User: The target is a stress-response A/B barrel domain-containing protein from the Terrabacteria group: MSGVTHVVLVQWNADGDRSAEADSLAREHLTKIEGVLSVQSGASVSTEGKEGDFDWMLVVEFRDRESLAAYLPHPSHEPVGQFIGAGSQHVVVFDIDQS

The starting minibinder is: SEEEEREERLKLLEKRMERMEEKIEEYREEIADPGSDMRKTEGDIKGSIWYSRRIVEYSEVPDDYKERMEELIDEFEELLREAREILNQ

This is the structural model for those sequences.
């Protein structure tokens, strides 16, 4: 079975940049979820200027596709999912297998 | 096993629906309380709707669970309208 890389890109709404709190919530809560192997997040450090108006990235590595499937409704995901929903203008999600 | 994984997923969805019911009651209390930060409450409800819709749309949710979750999302949407009405005063 291969792992899964789950990438989330967020554009915050006009109320302001919420990246620091999103970092804290992701670090605190997502690491408790069974099958989450690592959590990384932050603002872009690119010098190319190709962020497409996105402000913040979250990368979660999963043990397998079943771990990813259980992640979305998992109670520990709620603080992060609700926070993103409350503050975001646009969200993109991109998942790939790690083979 | 596949059966064990399915049973665990159903338990997570049931816990999510219970959590949604709890949130609905919390939001009702906040809307009814003159001391509440209604701008924060409005944002929190928006977040609850967004997150719940992602679960319904992108998790494998059995039809009867989907029907119940959609009813709870409808309750969130009514609460959102109420919060926004207060903010427009």
């Amino acid at each position: 079975m291969s792992g899964v890389t789950h990438v989330v890109l967020v554009q915050w709404n006009a109320d302001g940049d919420r990246s620091a709190e999103a970092d804290s919530l992701a670090r605190e809560h997502l690491t408790k979820i069974e099958g989450v192997l690592s959590v990384q997040s932050g603002a872009s450090v690119s010098t190319e200027g190709k962020e497409g108006d996105f402000d913040w990235m979250l990368v979660v590595e999963f043990r397998d596709r079943e771990s990813l499937a259980a992640y979305l409704p998992h109670p520990s995901h709620e603080p992060v999912g609700q926070f993103i929903g409350a503050g975001s203008q646009h969200v993109v999600v991109f998942d790939i297998d790690q083979s | 096993s596949e059966e064990e994984e399915r049973e665990e997923r159903l338990k997570l969805l049931e816990k999510r629906m219970e959590r949604m019911e709890e949130k609905i009651e919390e939001y009702r209390e906040e809307i009814a309380d003159p001391g509440s930060d209604m701008r924060k409450t409005e944002g929190d409800i928006k977040g609850s709707i967004w997150y719940s819709r992602r679960i319904v749309e992108y998790s494998e949710v059995p039809d009867d669970y989907k029907e119940r979750m959609e009813e709870l999302i409808d309750e969130f949407e009514e609460l959102l309208r109420e919060a926004r009405e207060i903010l427009n005063q």

Where do they meet?

Advisor: Two binder helices cover a mostly helical target surface, including acidic Glu66 and Glu78, the Pro73 loop, and nonpolar Ile84 and Val91. All structures and outcomes here come from computation, not measurement.

User: What does E2R+L12Y+L13I+W50F do to the binder?

Advisor: It is predicted to boost binding and becomes the current lead. Tyr12 trades target Ala70 for Pro75, while Phe50 keeps tryptophan's partners, target Ile84, Gly85 and Val91. Ile13 still meets target Pro73, and Arg2 has no stable partner. No substitution earns the credit alone.

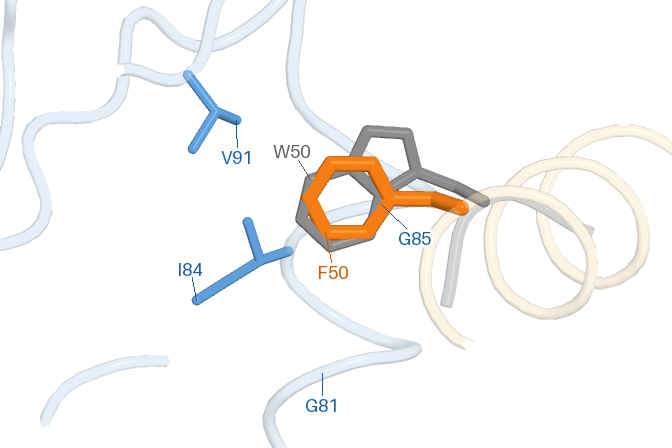
W50F near target Ile84 and Val91, with the old side chain gray, the new orange and target residues blue. In every panel, a dashed line is a polar contact in that particular model; the text follows the consensus of the predictions, so the two can differ.

User: And E5M+E8K+G43A+D44N?

Advisor: This mutant is predicted to strengthen binding and takes over as the current lead. Met5 removes a negative charge beside target Glu66 and rests against Glu34, Glu66 and Ala70. Lys8 forms a salt bridge to target Glu34, and Asn44 a backbone hydrogen bond with target Gln82. Better charge matching probably contributes.

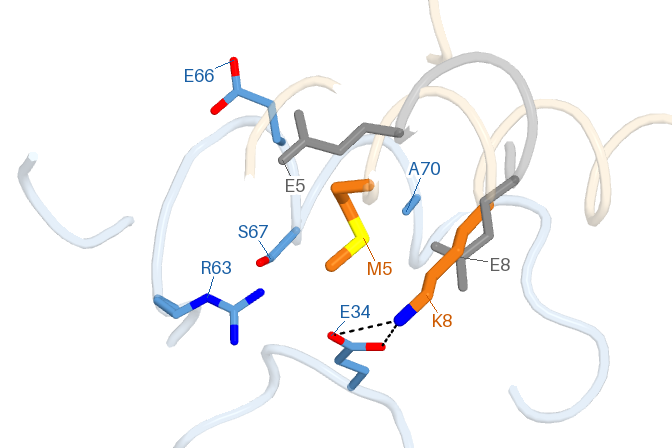
E5M+E8K near target Glu34 and Glu66.

User: What about M5W+R9M+R54A?

Advisor: Predicted binding is essentially unchanged, so the current lead stays. Trp5 keeps methionine's partners and adds target Ser67, while Met9 loses target Ala69. Gains and losses may cancel.

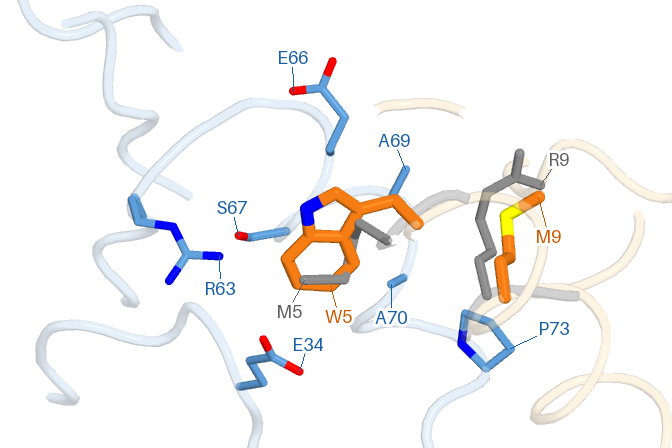
M5W+R9M near target Glu66 and Ala70.

User: R2E+M5E+A43G+Y58R?

Advisor: These are predicted to weaken binding. Arg2's salt bridge to target Glu66 gives way to like charges, and Glu5 loses target Glu34 and Ala70. This acidic patch seems to disfavor more acid.

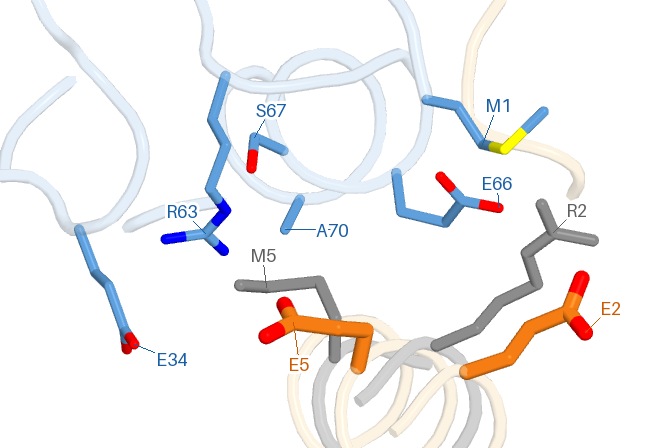
M5E+R2E near target Glu34 and Glu66.

User: How does R9E+Y12F+R16V+F50V fare?

Advisor: It is predicted to diminish binding sharply. Val16 cannot keep the salt bridge to target Glu78, and the smaller Val50 no longer reaches target Ile84 or Val91. Binder Met5 also loses its contacts.

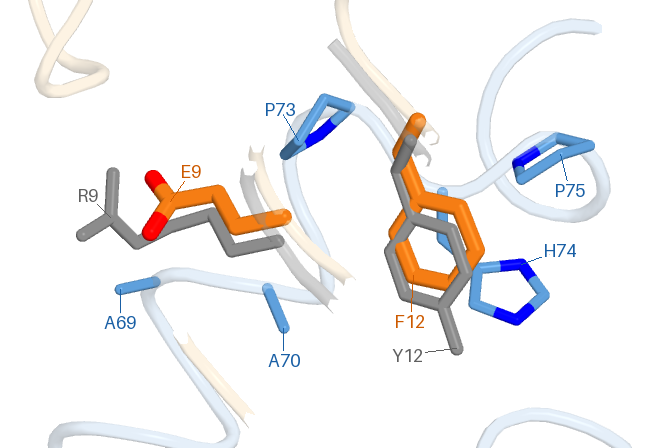
Y12F+R9E near target Ala70 and Pro73.

User: Y12I+K15Y+K46Y+Y51F?

Advisor: This set is predicted to weaken binding greatly. Lacking tyrosine's hydroxyl, Phe51 loses the hydrogen bonds to the target backbone at Leu72, His74 and Glu78. Ile12 retains only target Pro73.

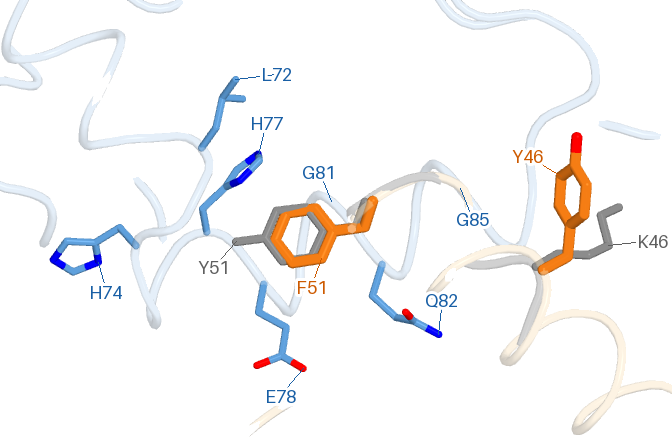
Y51F+K46Y near target Leu72, His74 and Gly85.

User: What happens with R2H+R9L+G47R+S59L?

Advisor: The mutant is predicted to diminish binding severely, and its placement is too uncertain to read contacts. Binder Gly47 lies close to target Gly81 and Gly85, so arginine may not fit.

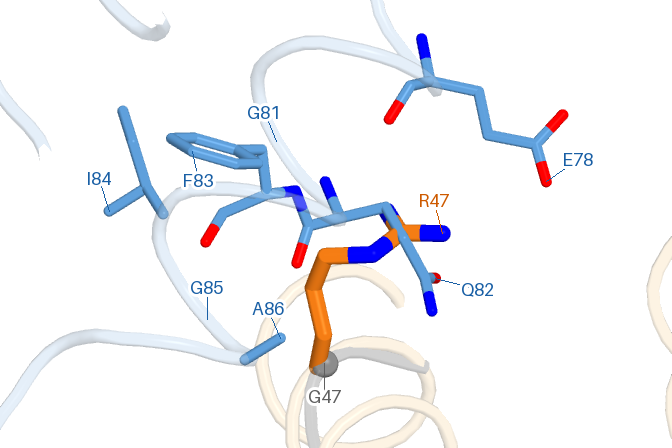
G47R laid onto the earlier design's pose, near target Gly81 and Gly85.

User: And M5A+G47Q+I55F+Y58L?

Advisor: It too is predicted to weaken binding greatly, with no reliable bound arrangement. Crowding at binder position 47 is again plausible, but the other substitutions could be responsible.

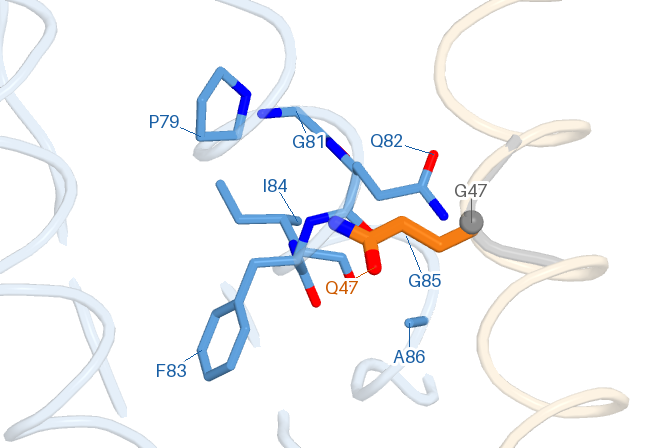
G47Q laid onto the earlier design's pose, near target Gln82 and Gly85.

User: R2E+K8L+Y12L?

Advisor: Together they are predicted to diminish binding sharply. The salt bridges to target Glu66 and Glu34 disappear, and Leu12 misses target Pro75, suggesting a looser hold by the first helix.

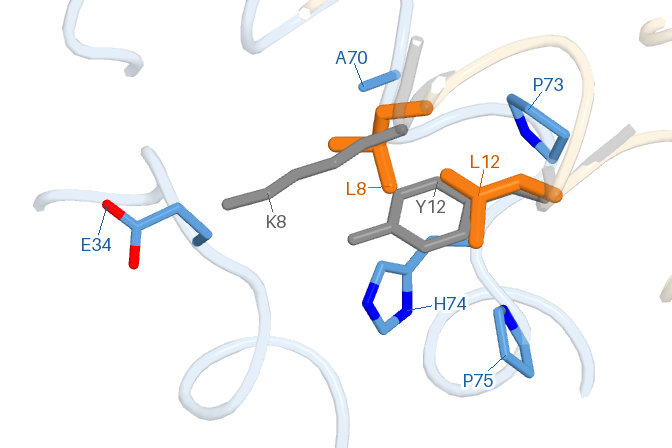
Y12L+K8L near target Glu34 and Pro75.

User: What of I13L+G47N+Y51Q?

Advisor: This is predicted to weaken binding substantially. Asn47 gains a hydrogen bond to the target's Gln82 backbone, but Gln51 keeps only target Gly81 among tyrosine's partners. Losing the ring's broad contact may outweigh the gain.

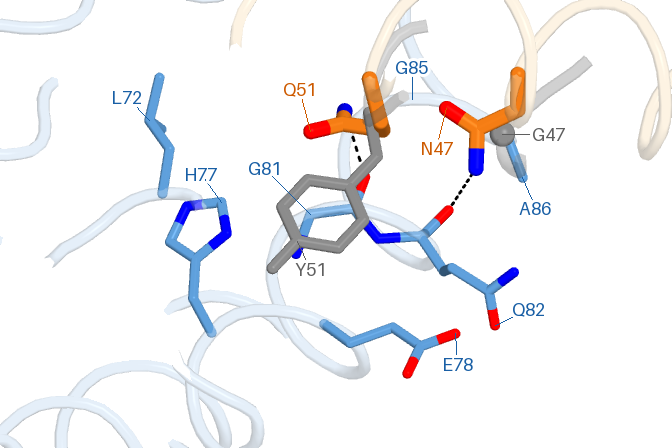
Y51Q+G47N near target Gly81 and Gln82.

User: Y12L+R16Y+K46R+F50W?

Advisor: The combination is predicted to diminish binding. Leu12 loses target Ala70 and Pro75, and Tyr16 touches target Glu78 without arginine's charge pairing. Arg46's new salt bridge to target Asp15 apparently cannot compensate.

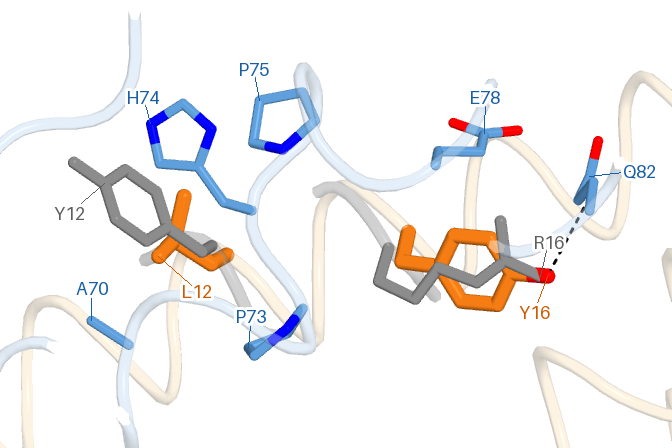
Y12L+R16Y near target Pro75 and Glu78.

User: How about K15M+R54M+S59A?

Advisor: It is predicted to boost binding, making it the current lead. Met15 settles against target Pro75, which lysine only grazes. Ala59 gives up a hydrogen bond to the target's Ala69 backbone but adds contact with Pro73, while Met54 remains peripheral. Nonpolar contact with the prolines may explain the gain.

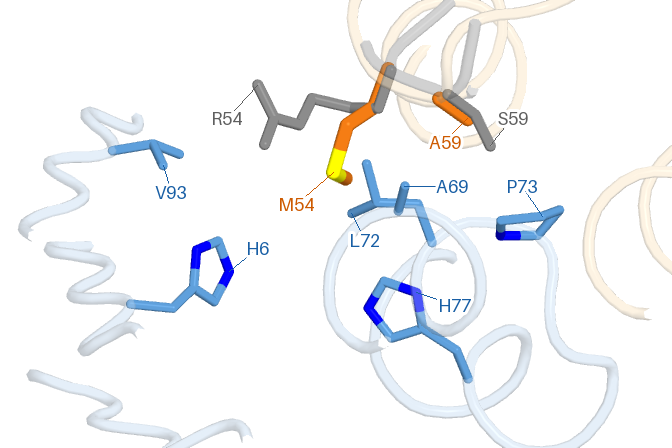
S59A+R54M near target Leu72 and Pro73.

User: R2K+M5Q+K8N+F50N?

Advisor: These are predicted to weaken binding. Asn8 loses the salt bridge to target Glu34, and Asn50 leaves target Ile84 and Val91. New hydrogen bonds from Gln5 and Asn50 seem a poor exchange.

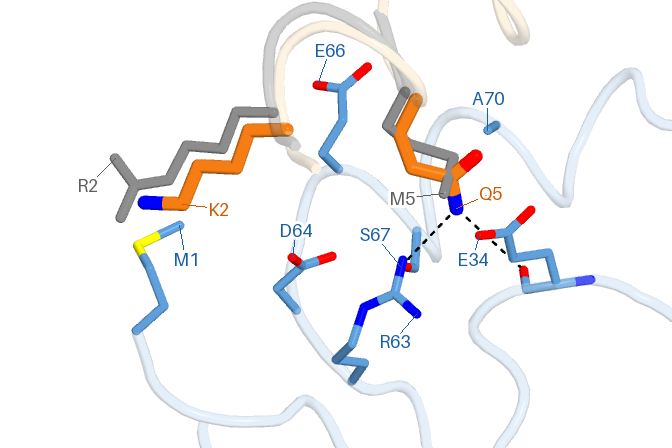
M5Q+R2K near target Glu34, Glu66 and Ser67.

User: And R9F+Y12R+I13T+F50L?

Advisor: This mutant is predicted to diminish binding severely. No dependable complex emerges, so contacts cannot explain it, though the binder does lose its rings at positions 12 and 50.

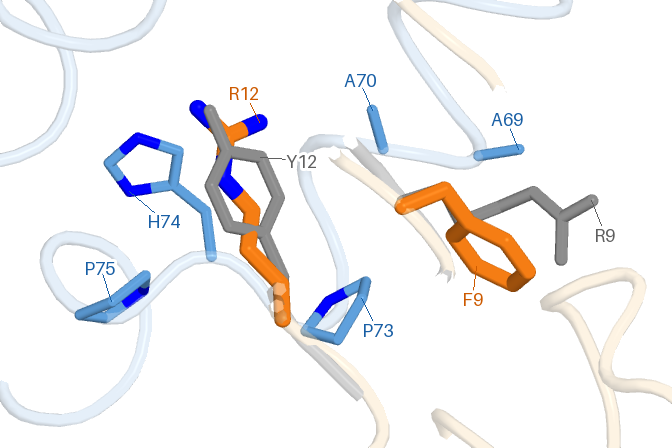
Y12R+R9F near target Ala70 and Pro73.

User: What does L10R+M38K+K46R+Y51A do?

Advisor: It is predicted to weaken binding. Ala51 touches only target Gly81, losing tyrosine's hydrogen bonds and its contact with target His77 and Glu78. That is the likeliest cause, since binder positions 10 and 38 make no lasting contact.

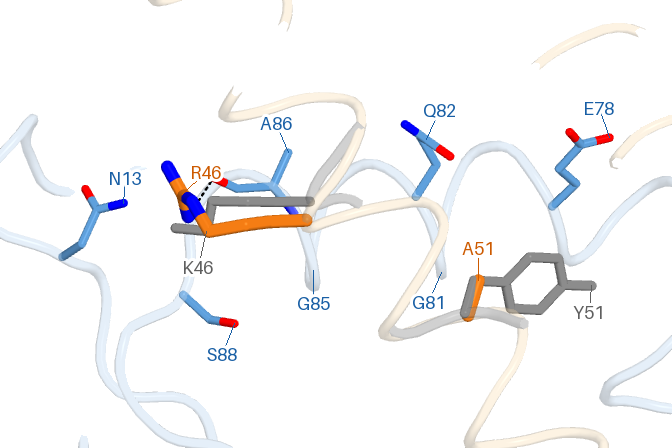
Y51A+K46R near target Gly81 and Ala86.

User: R2E+K23Y+A43G+N44D?

Advisor: Binding is predicted to stay about level, and the current lead is kept. Tyr23 gains hydrogen bonds to target Glu78 and Gln82, perhaps offsetting those that binder positions 27 and 44 lose with Gln82.

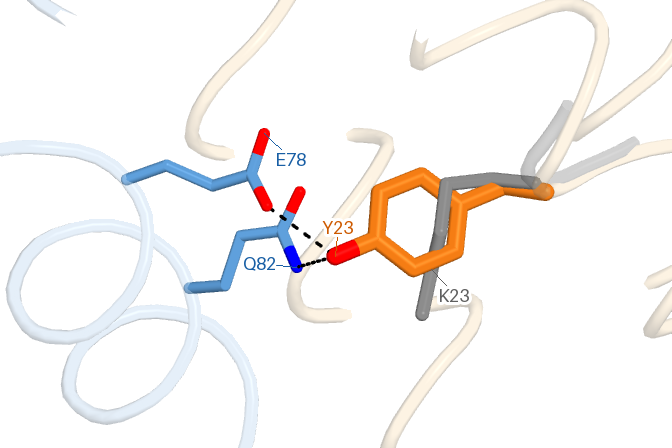
K23Y near target Glu78 and Gln82.

User: What about R2E+M5E+Y12M+M54R?

Advisor: This set is predicted to diminish binding greatly. Glu2 and Glu5 largely disengage from target Glu66, and binder Lys8 loses its salt bridge, consistent with charge repulsion. Met12 keeps tyrosine's partners except target Ala70.

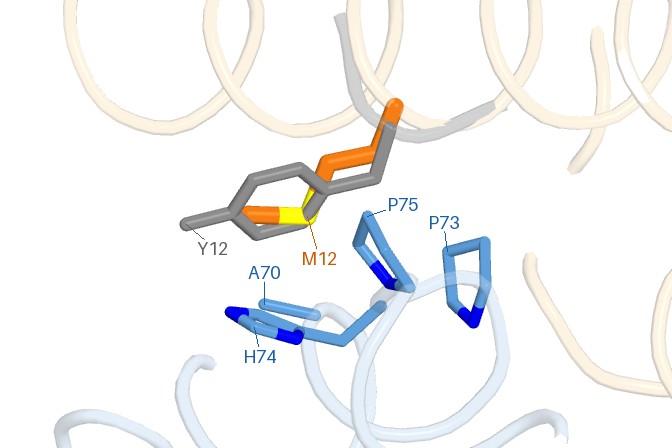
Y12M near target Ala70, Pro73 and Pro75.

User: R2E+M15E+Y51W+Y58R?

Advisor: They are predicted to weaken binding. Glu15 loses target Pro75, and Glu2 sits near the like-charged target Asp64. Trp51 keeps the hydrogen bond to target Leu72 but trades His74 for His77, so its own effect is unclear.

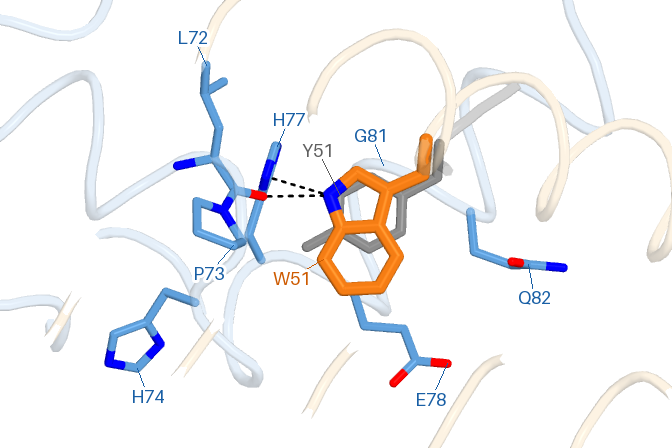
Y51W near target Leu72, His74 and His77.

User: And R19K+F50Y+A59L?

Advisor: This is predicted to diminish binding sharply. Lys19 preserves the salt bridge to target Glu78, but Tyr50 loses target Val91 and Leu59 loses target Leu72. The larger side chains may shift the binder, since its distant Lys8 salt bridge also breaks.

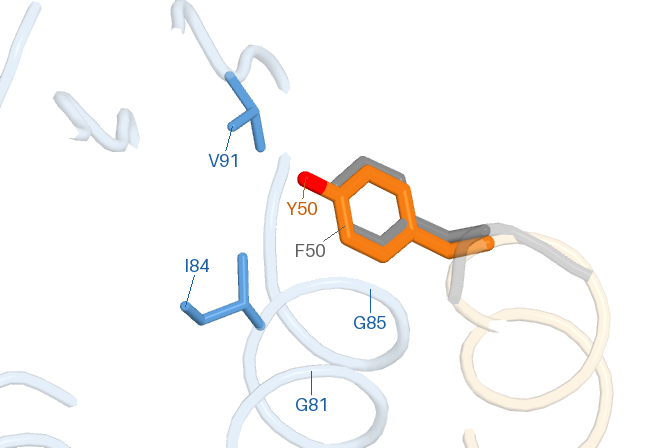
F50Y near target Ile84 and Val91.

User: Which design is best overall?

Advisor: The current lead, combining E2R+L12Y+L13I+W50F, E5M+E8K+G43A+D44N and K15M+R54M+S59A. Together these are predicted to strengthen binding greatly over the start, with a confidently modelled interface.

Its sequence is: SREEMREKRLKYIEMRMERMEEKIEEYREEIADPGSDMRKTEANIKGSIFYSRMIVEYAEVPDDYKERMEELIDEFEELLREAREILNQ

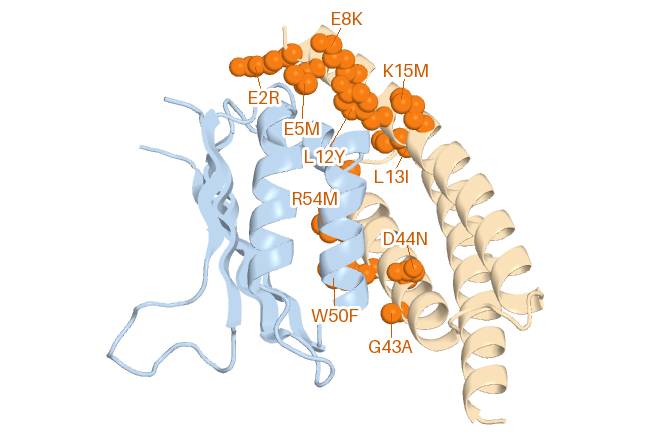
The final complex, with the target pale blue, the binder pale orange and side chains differing from the start as orange spheres.

User: What does this target want from a binder?

Advisor: Substitutions always come in groups here, so individual preferences are inferences. The predictions favor aromatic anchors: Tyr12 across target Pro73, His74 and Pro75; Phe50 against target Ile84 and Val91; and Tyr51, whose ring lies along a target helix while its hydroxyl bonds to the target backbone.

Around these, they favor nonpolar Met5 by target Ala70, with Met15 and a small Ala59 by the target's prolines. Positive side chains suit the acidic spots: Arg2 near target Glu66, Lys8 at target Glu34, and Arg16 and Arg19 at target Glu78.

They disfavor replacing the anchors, even with similar rings, enlarging binder Gly47, and putting acids at both binder positions 2 and 5. Extra hydrogen bonds do not appear to repay lost aromatic contact.